The starting design is a nanobody that sits against a NUDIX domain-containing protein from Actinomycetes, using all three of its CDR loops and part of its framework. Every structure here is a computed model of the two proteins together, and every binding outcome is a prediction, not a measurement.

Target sequence: MATPEYVLRLREKIGHDLLLLPGVCAVIVRENAGEREVLLVRRADNGQWTPVTGIADPGEDADTAAVRETLEETGVRIEVDRVTWIETLEPQTYANGDRCQFFDTCLLAHPVGGEARVGDEESTEVRWFPVSALPPMKARFERKVAHALSGDPRVLIGADGR

Starting binder sequence: EVQLVESGGGLVQPGGSLRLSCAASRFTLSNDDLYWVRQAPGKGLEWVSEIERDDGTIKYPDSVKGRFTISRDNAKNTLYLQMNSLRPEDTAVYYCAADVSGDYGLQLGYGLYRGQGTLVTVSS

Predicted complex (target, then binder):
Amino acid sequence: MATPEYVLRLREKIGHDLLLLPGVCAVIVRENAGEREVLLVRRADNGQWTPVTGIADPGEDADTAAVRETLEETGVRIEVDRVTWIETLEPQTYANGDRCQFFDTCLLAHPVGGEARVGDEESTEVRWFPVSALPPMKARFERKVAHALSGDPRVLIGADGR
Amino acid sequence: EVQLVESGGGLVQPGGSLRLSCAASRFTLSNDDLYWVRQAPGKGLEWVSEIERDDGTIKYPDSVKGRFTISRDNAKNTLYLQMNSLRPEDTAVYYCAADVSGDYGLQLGYGLYRGQGTLVTVSS
């Protein structure tokens, strides 16, 4: 996937300055034979499993972005149930000096169609995992998956989950 | 420019051990999530260890858990991978990597930053 055109145009004007962008994270849950499963993707760049993530396009709401990104990456169509967690992630400085920070919205969703498959070059595998046997993930994803599965109706805020 | 240079690979018999090193220049290892990833011939990349920058949490996939140990020496700006009880399926090029991209960098056209790798061959 190439850099979004609007980001390229912004970089032409602001150079390496910090760019705050909207990110989404989708915890997609189904029931299969009496057991809940979560849809995960394996990142092409490091081989780790994550929920589906993506960057919202200009004019796009978080749920629309999550639906689009999930279809693009996995072939699965989803409906978003609710927001579960909102936080601003720590800033990242990339090798070329560019700086970004993400306002991240985590959503709970369920599938409504399509078959899970690798849909683009960002992932090498797409798979449903039973909640009893989730693969290792970064701690922030483990917390967001756990909260989405907990049945707790609160929308958590910040890295500390307040 | 950032440089990550891996060393310590080689030929080893099954059951043996190797210690890989990764020296970083113009880059402070403690500021990012750190990985060892590997690529066996004809296969995709597989992470084999991680240290998370925020709290230092260390993770391993089941394929290497109990056999591999990641560590870092911040004073030397060096990352290590101790590999014990090596098996033929561990044969791969091993890369030290810094995830400066986070969850969204690949979507922005930034790659995971990694070195050129060091070959580990586990064979009789």

Residues are numbered sequentially along each chain, not by an antibody scheme. The binder's long CDR3 lays Tyr104 and Leu108 against a surface that includes target Ile55 and Phe102. Binder Asp33, Glu50 and Asp99 form salt bridges with target Lys138, while framework Trp47 rests on target Gln48 and Pro136. Each variant is made from the running best and compared with it, and a substitution is carried forward only if it improves the prediction.

## D32Y in CDR1

Is the D32Y variant expected to keep, gain or lose binding? It is likely to gain binding, and it becomes the running best. Binder Asp32 only grazes target Gln92. Tyr32 lies against that residue and hydrogen bonds to the backbone of target Thr93, so its longer reach probably lets it engage a strand that aspartate leaves largely unused.

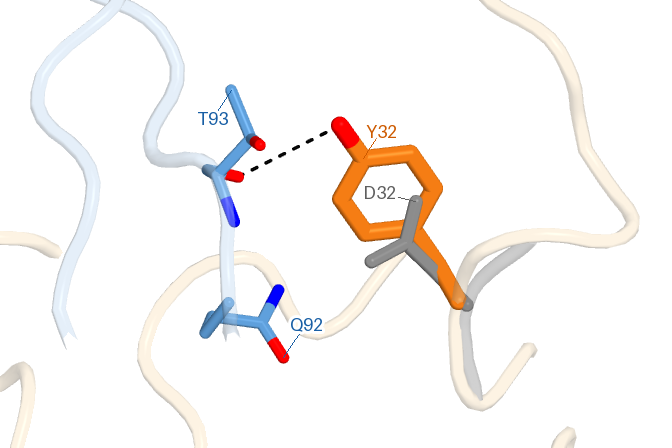
D32Y beside target Gln92 and Thr93, with the old side chain in gray, the new one in orange and target residues in blue. These views use one predicted model apiece and draw its polar contacts as dashes; the text counts only contacts that most of the models share.

## R53D in CDR2

Is binding impaired by R53D? Yes, it is predicted to be. Binder Arg53 hydrogen bonds to target Gln92 and to the backbone of target Glu90 and Pro91, whereas Asp53 finds no lasting partner. Aspartate is short and cannot donate hydrogen bonds to backbone carbonyls, which plausibly explains the loss despite a new backbone bond from binder Leu45 to target Arg42.

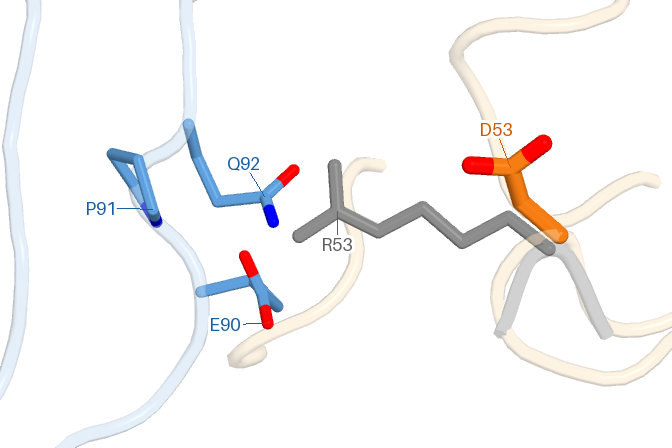
R53D with target Glu90, Pro91 and Gln92.

## Y35W in CDR1

Should the Y35W variant be considered a downgrade from the running best? Yes, the prediction is a downgrade. Binder Tyr35 leans on target Gln48 and hydrogen bonds to both it and target Lys138. Trp35 touches target Asn46 and Gln48 but makes neither bond. Extra ring surface seems a poor trade for hydrogen bonding in this polar patch.

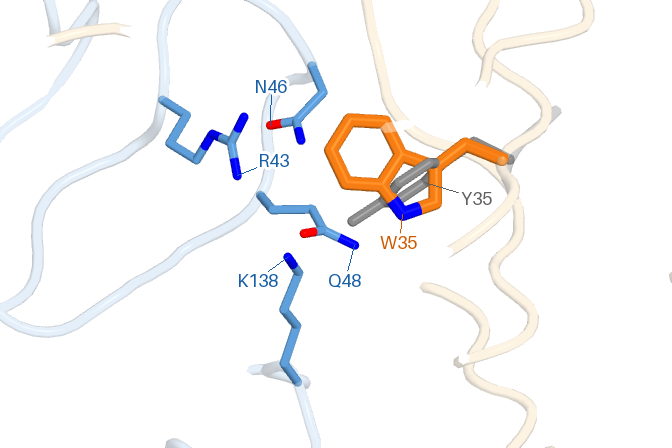
Y35W among target Arg43, Asn46, Gln48 and Lys138.

## Y104F in CDR3

Would you keep the Y104F variant or drop it? Either would do, since predicted binding hardly shifts, and tyrosine stays. Both rings nestle against target Gly23, Thr53, Gly54, Ile55, Leu89 and Phe102. Phenylalanine gives up the hydrogen bond to target Asp104 but still touches that residue, suggesting that the ring matters more here than its hydroxyl.

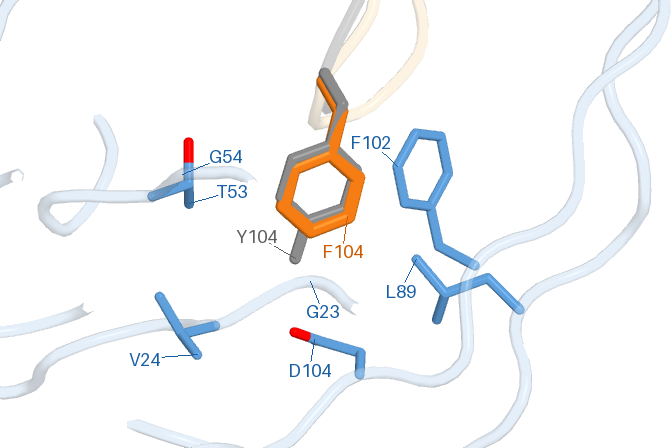
Y104F with target Gly23, Thr53, Gly54, Leu89, Phe102 and Asp104.

## D99Y in CDR3

Would D99Y strengthen the binder's grip on the target? No, the modelled grip is far weaker. Binder Asp99 forms salt bridges with target Arg43 and Lys138, despite lying near the like charge of target Asp45. The tyrosine variant cannot be placed reliably, so its contacts are unknown. A bulky neutral ring presumably fits badly where a small acid links two positive groups.

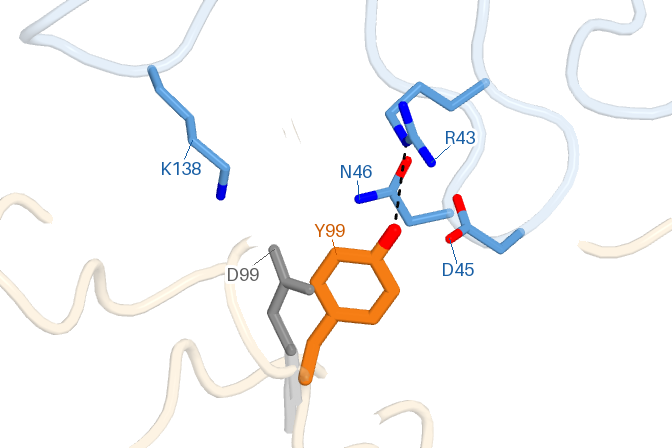
D99Y near target Arg43, Asp45, Asn46 and Lys138.

## Y110I in CDR3

Is Y110I favorable or unfavorable for binding? Neither; it is predicted to be neutral, and tyrosine remains. Binder Tyr110 rests on target Tyr94 and Asp98 and hydrogen bonds to the latter. Ile110 retains only the Tyr94 contact, and binder Leu108 loses touch with target Leu21. Hydrophobic contact with target Tyr94 may be enough at this position.

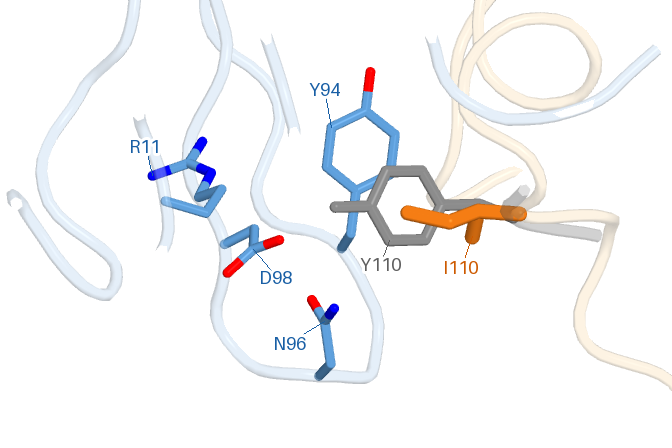
Y110I beside target Tyr94, Asn96 and Asp98.

## K59W in CDR2

Should we expect the K59W variant to keep, gain or lose binding? It is likely to lose a great deal. Binder Lys59 lies along target Met137 and forms a salt bridge with Glu142 on a target helix. With tryptophan, the model yields no dependable arrangement to inspect. Losing the charge pair and adding a rigid ring could both contribute.

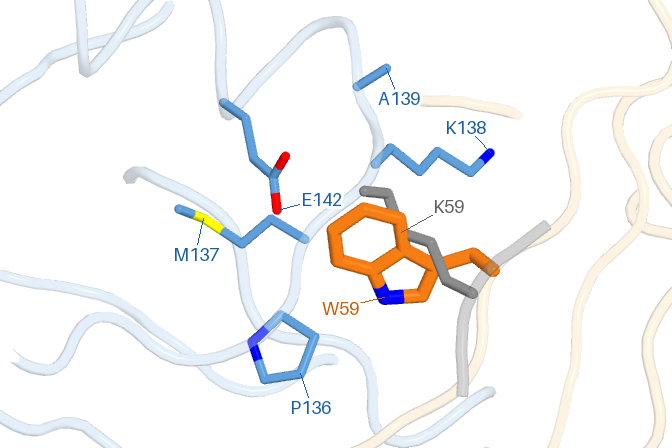
K59W near target Pro136, Met137 and Glu142.

## G102Y in CDR3

Does G102Y impair binding? Not at all; predicted binding is enhanced, and G102Y joins D32Y in the running best. Binder Gly102 offers only a backbone hydrogen bond to target Arg43. Tyr102 packs against target Leu89, Glu90, Gln92, Phe102 and Arg140, and its backbone bonds to target Tyr94.

The binder also shifts on the target. Among other changes, binder Asp55 gains a salt bridge with target Arg143, binder Asp99 loses its bridge to target Lys138, and binder Leu106 replaces Gln107 against target Ile55. The gain probably reflects both the added ring and this rearrangement.

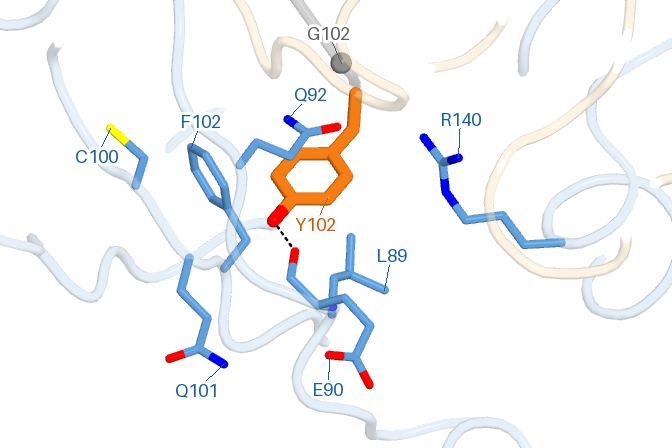
G102Y among target Leu89, Glu90, Gln92, Phe102 and Arg140.

## G109K in CDR3

Is the G109K variant a step down from the running best? No, it is computed to be essentially a lateral move, so glycine stays. Binder Gly109 merely brushes target Asn96, and Lys109 is just as loosely placed by target Thr3. The added charge finds no partner, and contacts gained elsewhere, including a hydrogen bond from binder Asp103 to target Tyr94, bring no clear benefit.

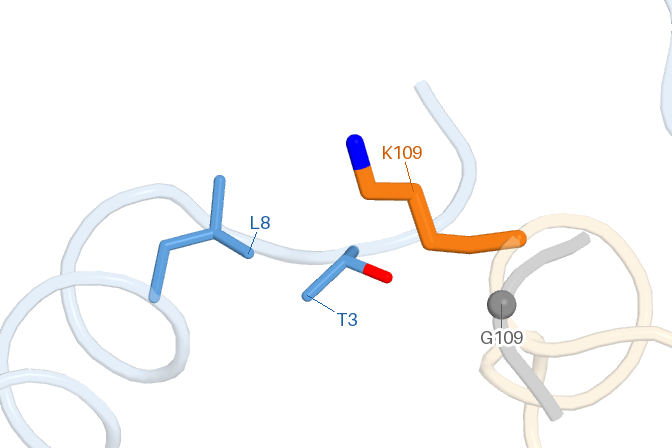
G109K with target Thr3 and Leu8.

## Y113F in CDR3

Is the Y113F variant one to keep or to drop? It makes little difference to predicted binding, and the running best is unchanged. Either ring sits against target Ala95, so the hydroxyl appears dispensable. Elsewhere, binder Asp99 regains its bridge to target Lys138 and binder Lys59 loses a hydrogen bond to the backbone of target Met137, with no evident net effect.

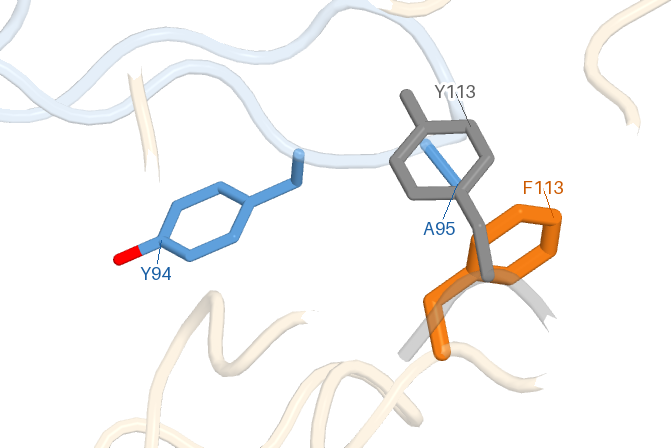
Y113F beside target Tyr94 and Ala95.

## K59E in CDR2

Would K59E tighten the binder's hold? No, it is predicted to weaken it. Binder Lys59 touches target Met137, hydrogen bonds to its backbone and pairs with target Glu142. Glu59 loses all of this and puts a negative charge near that same glutamate, probably turning attraction into repulsion.

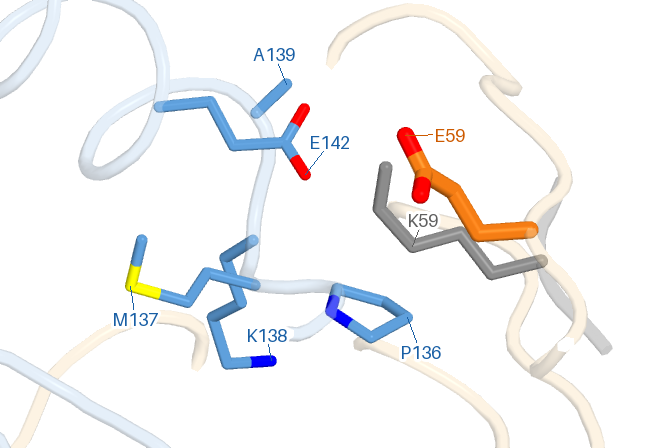
K59E near target Met137 and Glu142.

## Y35N in CDR1

Would you call Y35N favorable or unfavorable? It is predicted to be strongly favorable, and it enters the running best alongside D32Y and G102Y. Before the substitution, binder Tyr35 rests on target Gln48 and hydrogen bonds to target Lys138. Asn35 bonds to target Asn46 instead.

Binder Val37 now meets that asparagine too, the backbone of binder Leu45 bonds to target Arg42, and binder Asp99 recovers its bridge to target Lys138. Some CDR2 contacts disappear, including the bridge from binder Asp55 to target Arg143. A smaller polar residue may let this face settle more snugly, which also fits the poorer result with tryptophan.

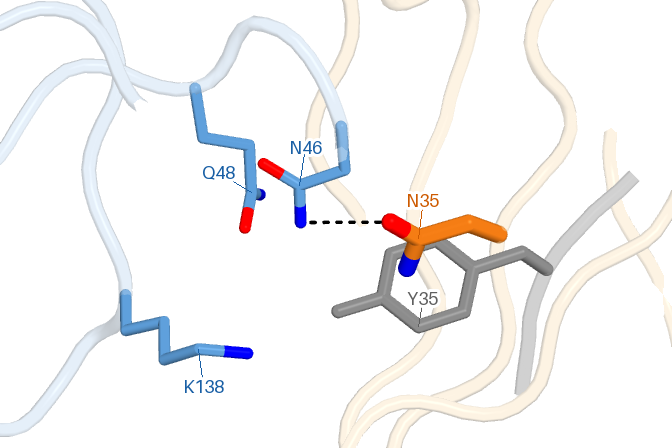
Y35N with target Asn46, Gln48 and Lys138.

## D99Q in CDR3

Is the D99Q variant likely to keep, gain or lose binding? It is expected to lose binding. Binder Asp99 bridges target Arg43 and Lys138 and hydrogen bonds to target Asn46. Neutral Gln99 bonds to target Asp45 and Asn46 but forms neither salt bridge. Binder Asp103 leaves target Tyr94 and pairs with target Arg43, apparently without making up the difference.

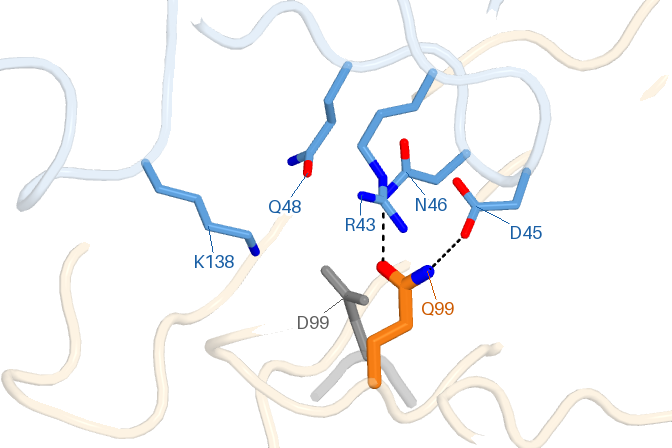
D99Q among target Arg43, Asp45, Asn46 and Lys138.

## K59F in CDR2

Is binding harmed by K59F? Yes, severely, according to the prediction. Binder Phe59 rests on target Pro136, but lysine's salt bridge to target Glu142 and its hydrogen bond to the backbone of target Met137 are gone. Binder Glu52 also stops packing against target Lys138. Together with the tryptophan and glutamate variants, this suggests that the site prefers a flexible, positive side chain.

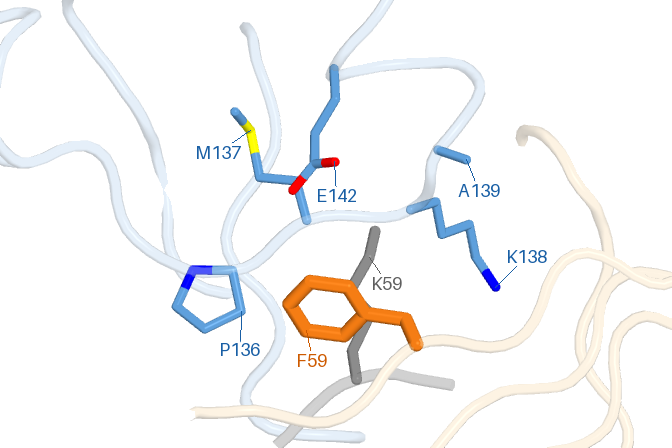
K59F beside target Pro136, Met137 and Glu142.

## N31Y in CDR1

Does the N31Y variant count as a downgrade? No, its predicted binding is about level with the running best, which retains asparagine. Binder Asn31 and Tyr31 both only skim target Gln92. Unlike the tyrosine next door at binder position 32, this ring gains no substantial contact, which probably explains why it adds nothing.

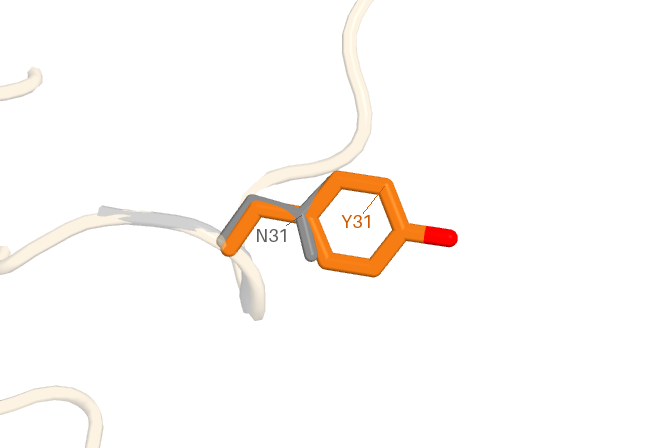
N31Y on the binder, with no target residue close enough to be drawn.

## R53D in a different background

Would you keep or drop R53D now that the binder also carries G102Y and Y35N? Drop it; predicted binding suffers again. Binder Arg53 now makes only glancing contact with target Glu90, Pro91 and Gln92, and Asp53 holds no stable contact, so direct interactions explain little. An acid near target Glu90 may be unwelcome, and binder Leu45 also loses its backbone bond to target Arg42.

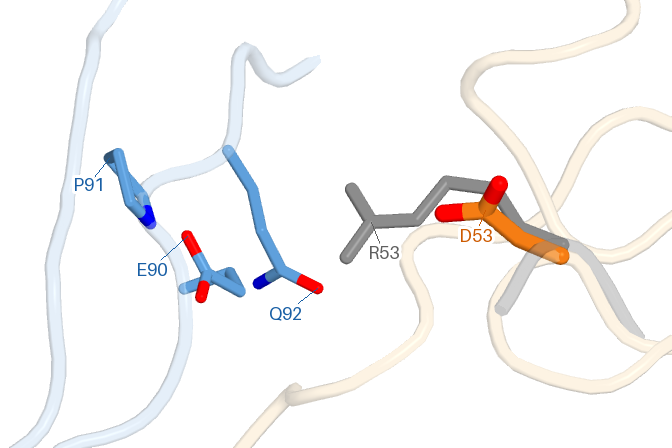
R53D near target Glu90, Pro91 and Gln92.

## D99E in CDR3

Would D99E give the binder a firmer grip? No, the computed grip is far weaker. Binder Glu99 keeps aspartate's salt bridges to target Arg43 and Lys138, but its hydrogen bond to target Asn46 is missing, as is the one from binder Gln107 to target Asp45. These changes do not fully explain so large a drop. Since glutamate, glutamine and tyrosine all fare worse, aspartate's short length probably matters as well as its charge.

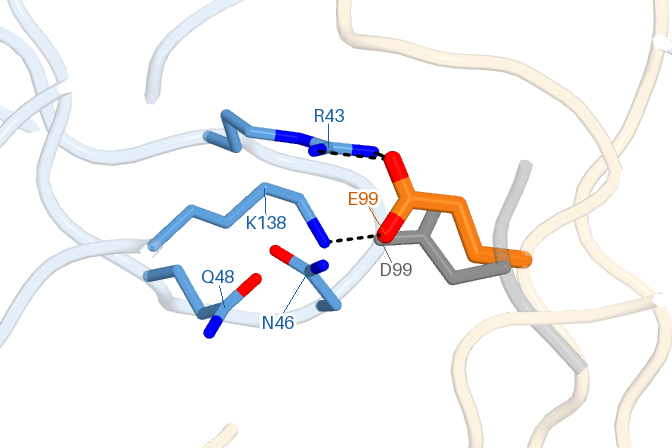
D99E among target Arg43, Asn46, Gln48 and Lys138.

## What this target wants from a binder

The best design overall carries D32Y, Y35N and G102Y. It is predicted to bind far better than the start, and its interface is modelled with confidence.

Final binder sequence: EVQLVESGGGLVQPGGSLRLSCAASRFTLSNYDLNWVRQAPGKGLEWVSEIERDDGTIKYPDSVKGRFTISRDNAKNTLYLQMNSLRPEDTAVYYCAADVSYDYGLQLGYGLYRGQGTLVTVSS

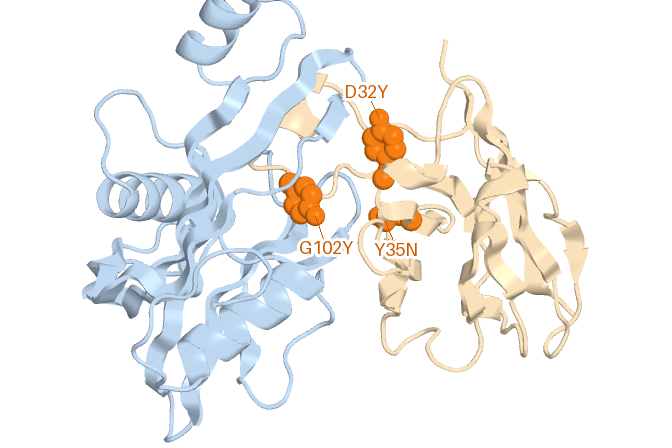
The whole final complex, with the target in pale blue, the binder in pale orange and the side chains that differ from the start as orange spheres.

The predictions favor aromatic side chains where they can reach the target's strands and adjoining loops: binder Tyr32 by target Thr93, binder Tyr102 against target Leu89 and Gln92, and either tyrosine or phenylalanine at binder position 104. They are tolerant of isoleucine at binder position 110 and phenylalanine at 113, and they give no reward for the larger side chains tried at the loosely engaged positions 31 and 109.

On the target's polar surface, they favor a close match of size and charge. That means a small asparagine at binder position 35 beside target Asn46, aspartate at binder position 99 between target Arg43 and Lys138, and lysine at binder position 59 facing target Glu142. The binder changes to avoid, on these predictions, are a bulky ring at 35, 59 or 99, an acid in place of Arg53 or Lys59, and a longer side chain at 99, even one that keeps the charge.